The target is an anti-sigma factor antagonist.

Target sequence: MDLDLSARDLEGVSVVAVNGEIDVYTAPRLRDRITDLVGSGTYRIVIDLEGVEFLDSTGLGVLVGGLKKVRAHNGSLQLVCTQERLLKIFRITGLAKVFAIHEDVASAVAAA

Starting nanobody, numbered sequentially along the chain: EVQLVESGGGLVQAGGSLRLSCVASGIIISLSVMAWYRQPPGNERDWVATIIGDDTFYADSVKGRFTVSRDNAKNTLYLQMNSLEPEDTATYYCWDFRKDIWGQGTLVTVSS

The predicted pose of the binder on its target:
Amino acid sequence: MDLDLSARDLEGVSVVAVNGEIDVYTAPRLRDRITDLVGSGTYRIVIDLEGVEFLDSTGLGVLVGGLKKVRAHNGSLQLVCTQERLLKIFRITGLAKVFAIHEDVASAVAAA
Amino acid sequence: EVQLVESGGGLVQAGGSLRLSCVASGIIISLSVMAWYRQPPGNERDWVATIIGDDTFYADSVKGRFTVSRDNAKNTLYLQMNSLEPEDTATYYCWDFRKDIWGQGTLVTVSS
């Protein structure tokens, strides 16, 4: 019903696993987590979306904002997503050409 | 009732410019994720540009030549198209993410 965030560090890449719904009520928590990582000097981030049940325009804005933050530090923000309904959102918004979207965490970490 | 109405299309010589408008009703464009698409004759719709908040993203084929903007007072999304090429010939559509709604399109024909 809510948003659950967990993070682990893999060789200087922070992997943030997101579970639940990303909407106007929960998206600030993801935004704040990304902001905290960048503020502490972490500029290589993987957002694992495999547990995401819902993603709206506010959530897309948070992901775009996160990408801008890491790019300002010559970093990267990689996505992990295999859910077709979410992939459709990224494709129809054109953001599939903006984000690198991977099938698994290992691939995303390697590209970060 | 949610409606998007494109206008501003027409016939223009290569190297010319056009500005397309997309007037929205029933939604507030300043809060929306919106995109421009185009459909060349006999082809599928291709992504052109997306606006999310103050951020804009462009397909490689139009980057540097096309600019998305909006006028919140008129609830209107614009596409400024400069340095037009015959390959830009298409019906141009605006699209709103939240309502998943398309306009009827406006035809742009670029002659050599």

All structures and binding effects described here are computed rather than measured.

Problem: What does V33L/D100N do to the starting nanobody?

Solution: The pair is predicted to be beneficial and gives the working design. In CDR1, V33 touches only target S57, while the longer leucine also reaches L60 and T93. Binder I52 gains target L60 and G61 but loses L95, and binder Y37 stops packing against target I92. Position 100 makes no lasting contact either way, so leucine's reach is the likelier cause.

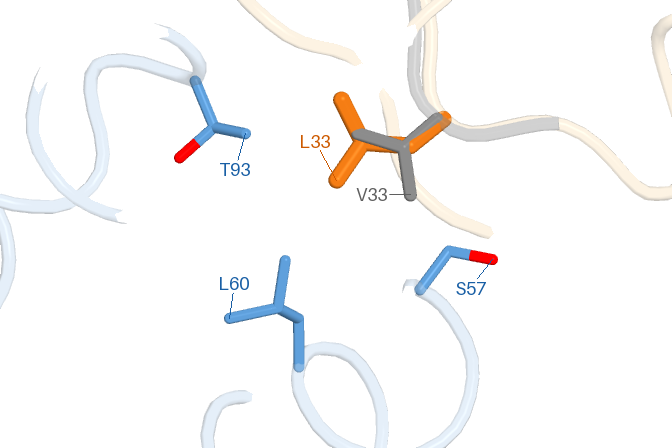
V33L beside target S57, L60 and T93, with the old side chain gray, the new one orange and target residues blue. In every panel, a dashed line is a polar contact in that particular model; only those that persist from model to model count as bonds in the text.

Problem: How does the working design respond to L33S/T50F/D55E/W95F?

Solution: The predicted effect is strongly deleterious, and the variant has no reliable placement on the target. In the working design, T50 hydrogen-bonds to the backbone of target T93, D55 forms a salt bridge with target K68, and W95 rests on target I92 and T93. Phenylalanine cannot make that hydrogen bond, but blame cannot be assigned to one mutation.

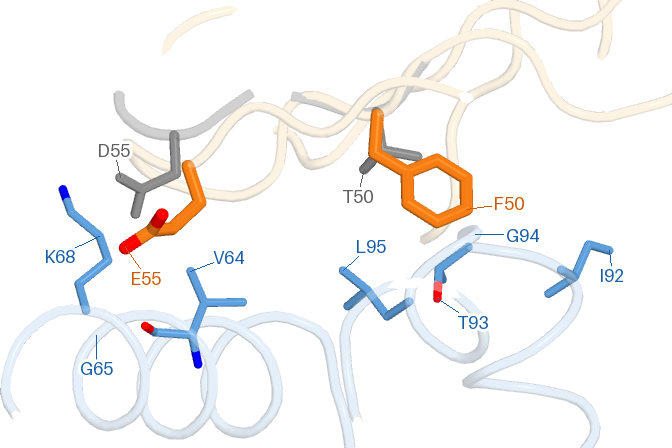
D55E and T50F, laid onto the earlier pose, near target V64, K68 and T93.

Problem: What follows from T50S/F97L?

Solution: This step is predicted to be strongly deleterious and is dropped. Serine keeps the bond to the target T93 backbone. In CDR3, however, F97 covers target S57, L60, I89 and T93, whereas leucine reaches only T93. Binder L33 also loses target L60. Thinner packing may be costly in this particular setting.

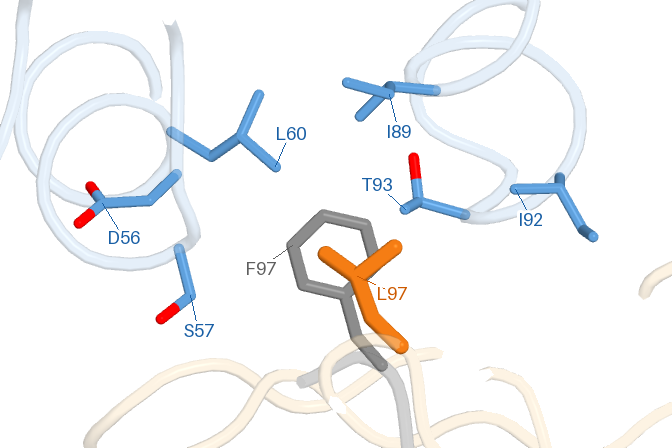
F97L among target S57, L60, I89 and T93.

Problem: What about T50D/F97G?

Solution: A strongly deleterious effect is predicted, with no trustworthy pose. Aspartate would put a negative charge where binder T50 meets the target backbone, and glycine removes the side chain at binder position 97 altogether. Either could be responsible.

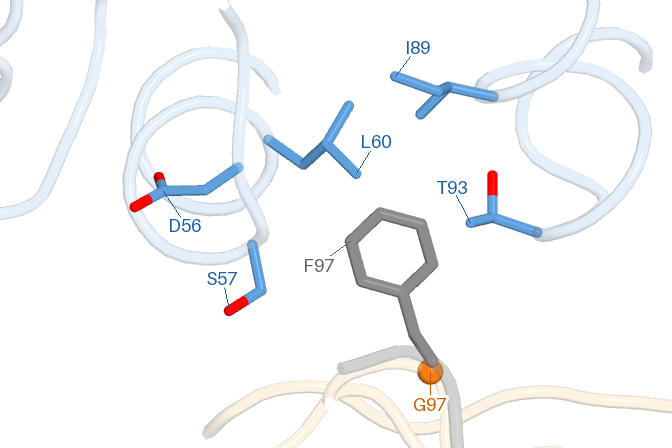
F97G, laid onto the earlier pose, near target S57, L60, I89 and T93.

Problem: How does S32T/I52L/R98K/K99F fare?

Solution: It is predicted to be beneficial, and all four mutations enter the working design. Binder T32 grazes target S57, where serine had no stable contact. In CDR2, L52 keeps isoleucine's contacts with target L60 and G61 but not V64, and binder L33 loses target L60. Binder positions 98 and 99 have no persistent contact before or after. The contacts do not explain the gain.

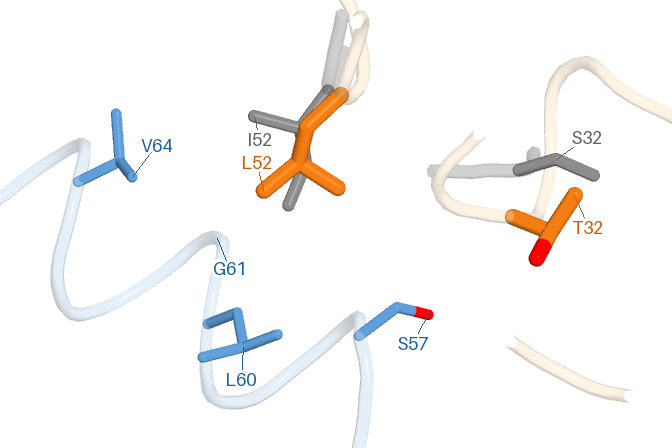
I52L and S32T beside target S57, L60, G61 and V64.

Problem: What is the effect of D55G/W95K?

Solution: The computation rates it strongly deleterious and finds no convincing pose. Glycine gives up binder D55's salt bridge to target K68 and its packing on V64. Lysine replaces the broad ring lying against target I92 and T93 with a flexible, charged chain, probably a poor match there.

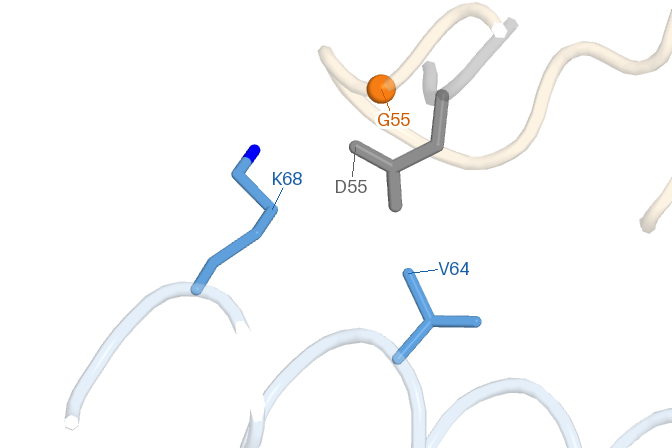
D55G next to target V64 and K68.

Problem: What does T50S/F97L do in the present working design?

Solution: This time it is predicted to be beneficial, and it is kept. As before, S50 holds the bond to target T93, and L97 touches only T93, giving up phenylalanine's contacts with target D56, S57, L60 and I89. Now new hydrogen bonds appear: binder T32 and the L33 backbone bond to target S57, and binder W47 to the T93 backbone. The smaller side chains may let the surfaces settle together. Only S32T/I52L/R98K/K99F separates this from the earlier attempt, so the pair's value appears to depend on context.

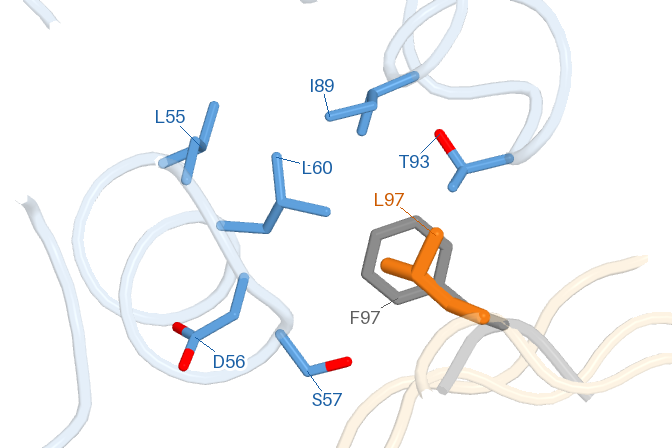
F97L near target D56, S57, L60, I89 and T93.

Problem: Where does L31F/S50G/F57L/W95F lead?

Solution: The variant is predicted to be strongly deleterious and cannot be placed with confidence. It loses the hydroxyl of binder S50, shrinks W95, and removes the F57 ring that lies across target V64, L95 and V98. Binder L31 only brushes target S57, so the other mutations are likelier culprits.

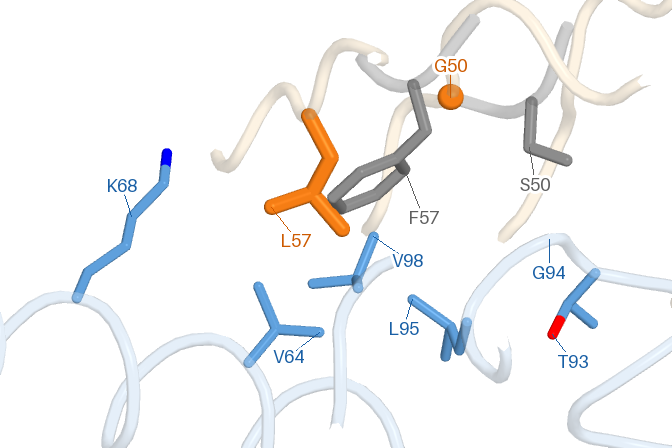
F57L and S50G near target V64, T93, L95 and V98.

Problem: What happens with S50N/L52Q?

Solution: These mutations are predicted to be strongly deleterious, leaving the pose uncertain. Glutamine brings a polar amide to where binder L52 packs against target S57, L60 and G61. Asparagine can donate a hydrogen bond, but may be too bulky to stand in for serine at the target T93 backbone.

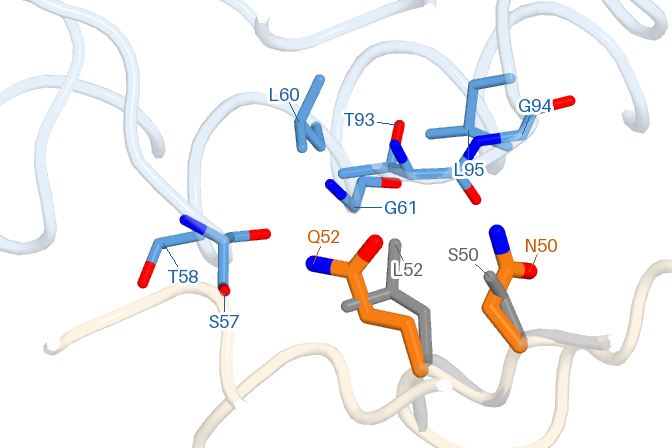
L52Q and S50N, laid onto the earlier pose, near target S57, L60, G61 and T93.

Problem: L33V/S50T/L52I/L97F restores four starting residues. How does it compare?

Solution: The reversion is predicted to be deleterious, so the working design stands. Binder F97 regains its broad contact, I52 trades target S57 for V64, and T50 still bonds to target T93. Yet the hydrogen bonds from binder positions 32 and 33 to target S57 vanish, as do W47's bond and packing with target T93. These interactions seem to outweigh the ring's extra coverage.

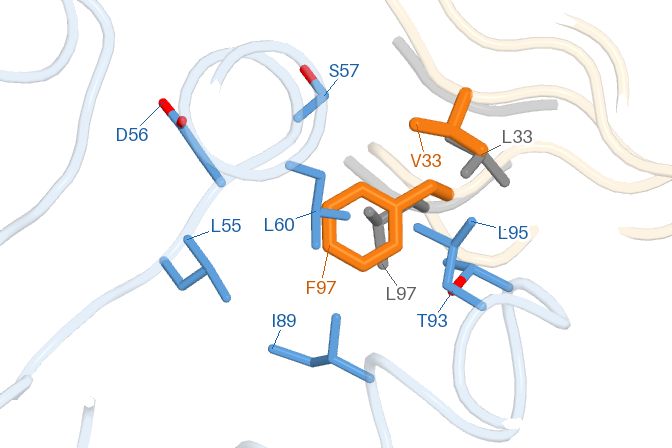
L97F and L33V among target S57, L60, I89 and T93.

Problem: What comes of L33N/W95F?

Solution: The prediction is strongly deleterious, with no dependable pose. Binder L33 and W95 both press on target T93, and W95 also on I92. A polar side chain at one position and a smaller ring at the other plausibly leave this patch poorly covered.

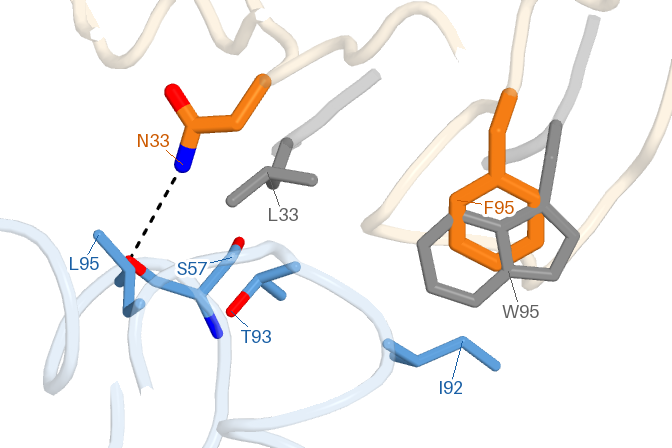
L33N and W95F beside target S57, I92 and T93.

Problem: How does L33M/S50A/L52D/L97M perform?

Solution: It too is predicted to be strongly deleterious, and its binding mode is unresolved. The methionines stay hydrophobic, but alanine lacks the hydroxyl that bonds to target T93, and aspartate would set a charge against target L60 and G61. Those two mutations look most suspect, though neither is tested alone.

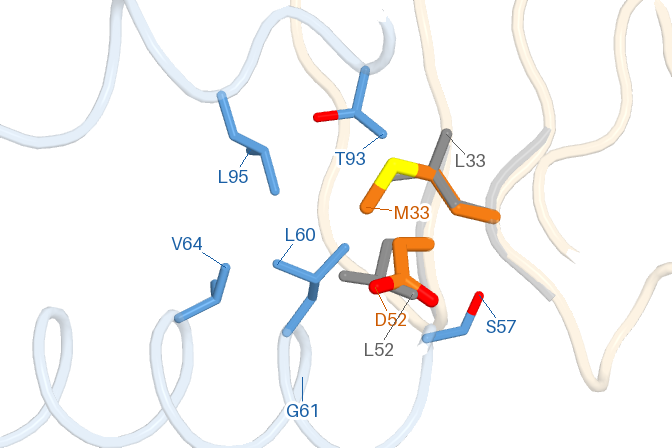
L52D and L33M, laid onto the earlier pose, near target S57, L60, G61 and T93.

Problem: What does L31Y/F57Y change?

Solution: Its predicted effect is strongly deleterious. Binder position 31 still only skims target S57. Binder Y57 keeps target L95 and V98 but loses V64. The added hydroxyl may suit this nonpolar patch badly, although the small change in contacts hardly accounts for so large a drop.

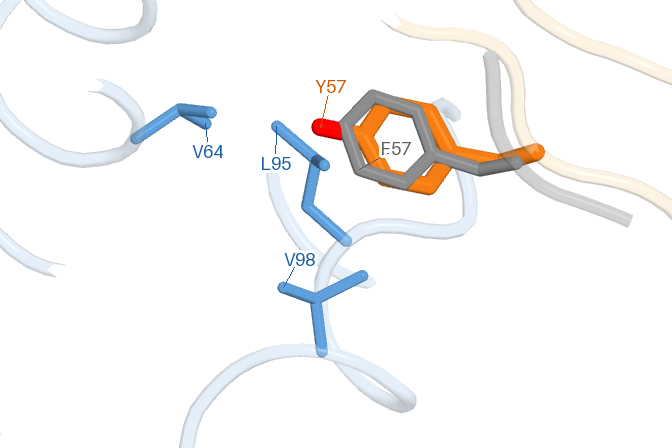
F57Y against target V64, L95 and V98.

Problem: And S50N/W95L?

Solution: The pair comes out strongly deleterious in the prediction, without a credible pose. Asparagine again replaces the serine that bonds to target T93. Leucine is hydrophobic but offers target I92 and T93 much less surface than tryptophan does. Their separate costs are unknown.

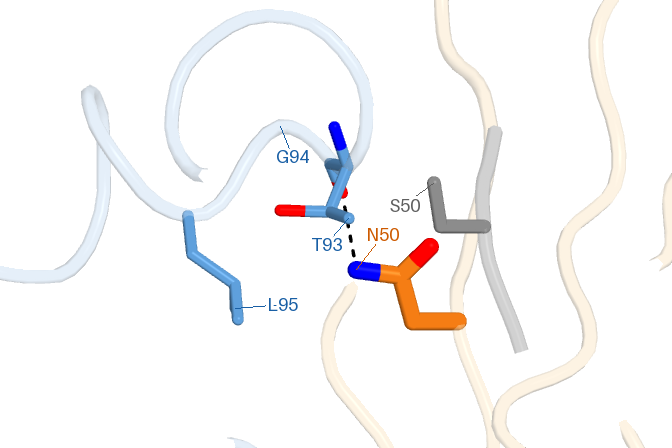
S50N near target T93, G94 and L95.

Problem: What results from L31T/L52N?

Solution: This step is predicted to be deleterious. Binder T31 is as marginal at target S57 as leucine was. Binder N52 gains a hydrogen bond to the target S57 backbone but gives up leucine's packing on S57, L60 and G61. The bond apparently does not repay that loss.

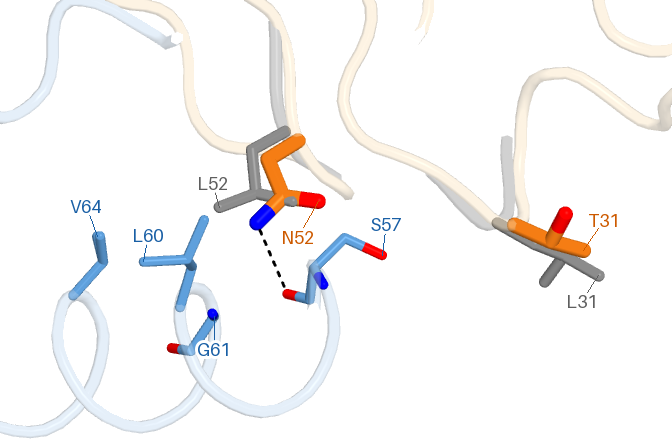
L52N and L31T beside target S57, L60 and G61.

Problem: What is the outcome of L33W/L97G?

Solution: It is predicted to be strongly deleterious, and no reliable pose emerges. Both binder leucines touch target T93. Tryptophan may crowd that spot and disturb the backbone bond to target S57, while glycine would leave a gap.

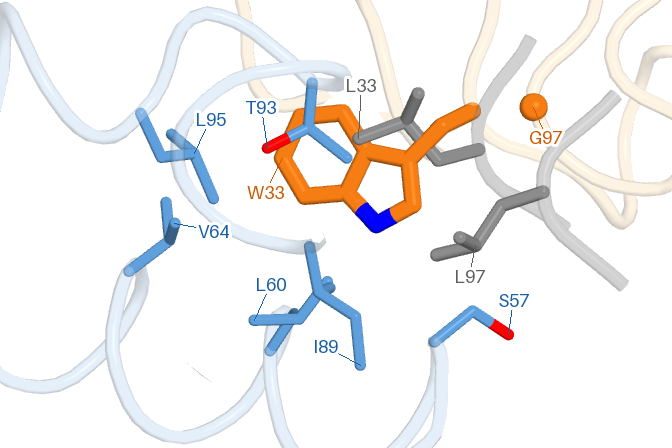
L33W and L97G near target S57, L60, I89 and T93.

The best design overall carries S32T/V33L/T50S/I52L/F97L/R98K/K99F/D100N. It is predicted to bind far better than the starting nanobody, with a confidently modelled interface.

Final sequence: EVQLVESGGGLVQAGGSLRLSCVASGIIISLTLMAWYRQPPGNERDWVASILGDDTFYADSVKGRFTVSRDNAKNTLYLQMNSLEPEDTATYYCWDLKFNIWGQGTLVTVSS

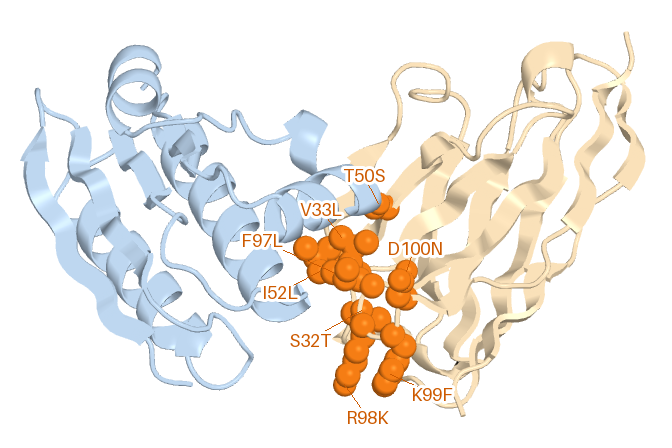
The final complex, with the target pale blue, the binder pale orange and side chains that differ from the start as orange spheres.

The predictions favor a binder that combines hydrogen bonds with hydrophobic cover around target I92 and T93. Binder Y37, W47 and a small hydroxyl residue at 50 bond to the backbone there, while L33, W95 and L97 supply packing. Binder T32 and the L33 backbone anchor target S57. In CDR2, the favored residues are leucine at 52 against target L60 and G61, aspartate at 55 opposite target K68, and phenylalanine at 57 over target V64, L95 and V98. Serine at 50 with leucine at 97 is favored only once S32T/I52L/R98K/K99F is in place.

The predictions disfavor replacing binder W95, D55 or F57, losing the small hydroxyl side chain at 50, polar residues at 33 or 52, tryptophan at 33 and glycine at 97. Each of these appears only alongside other mutations, so the warnings are inferences about individual positions.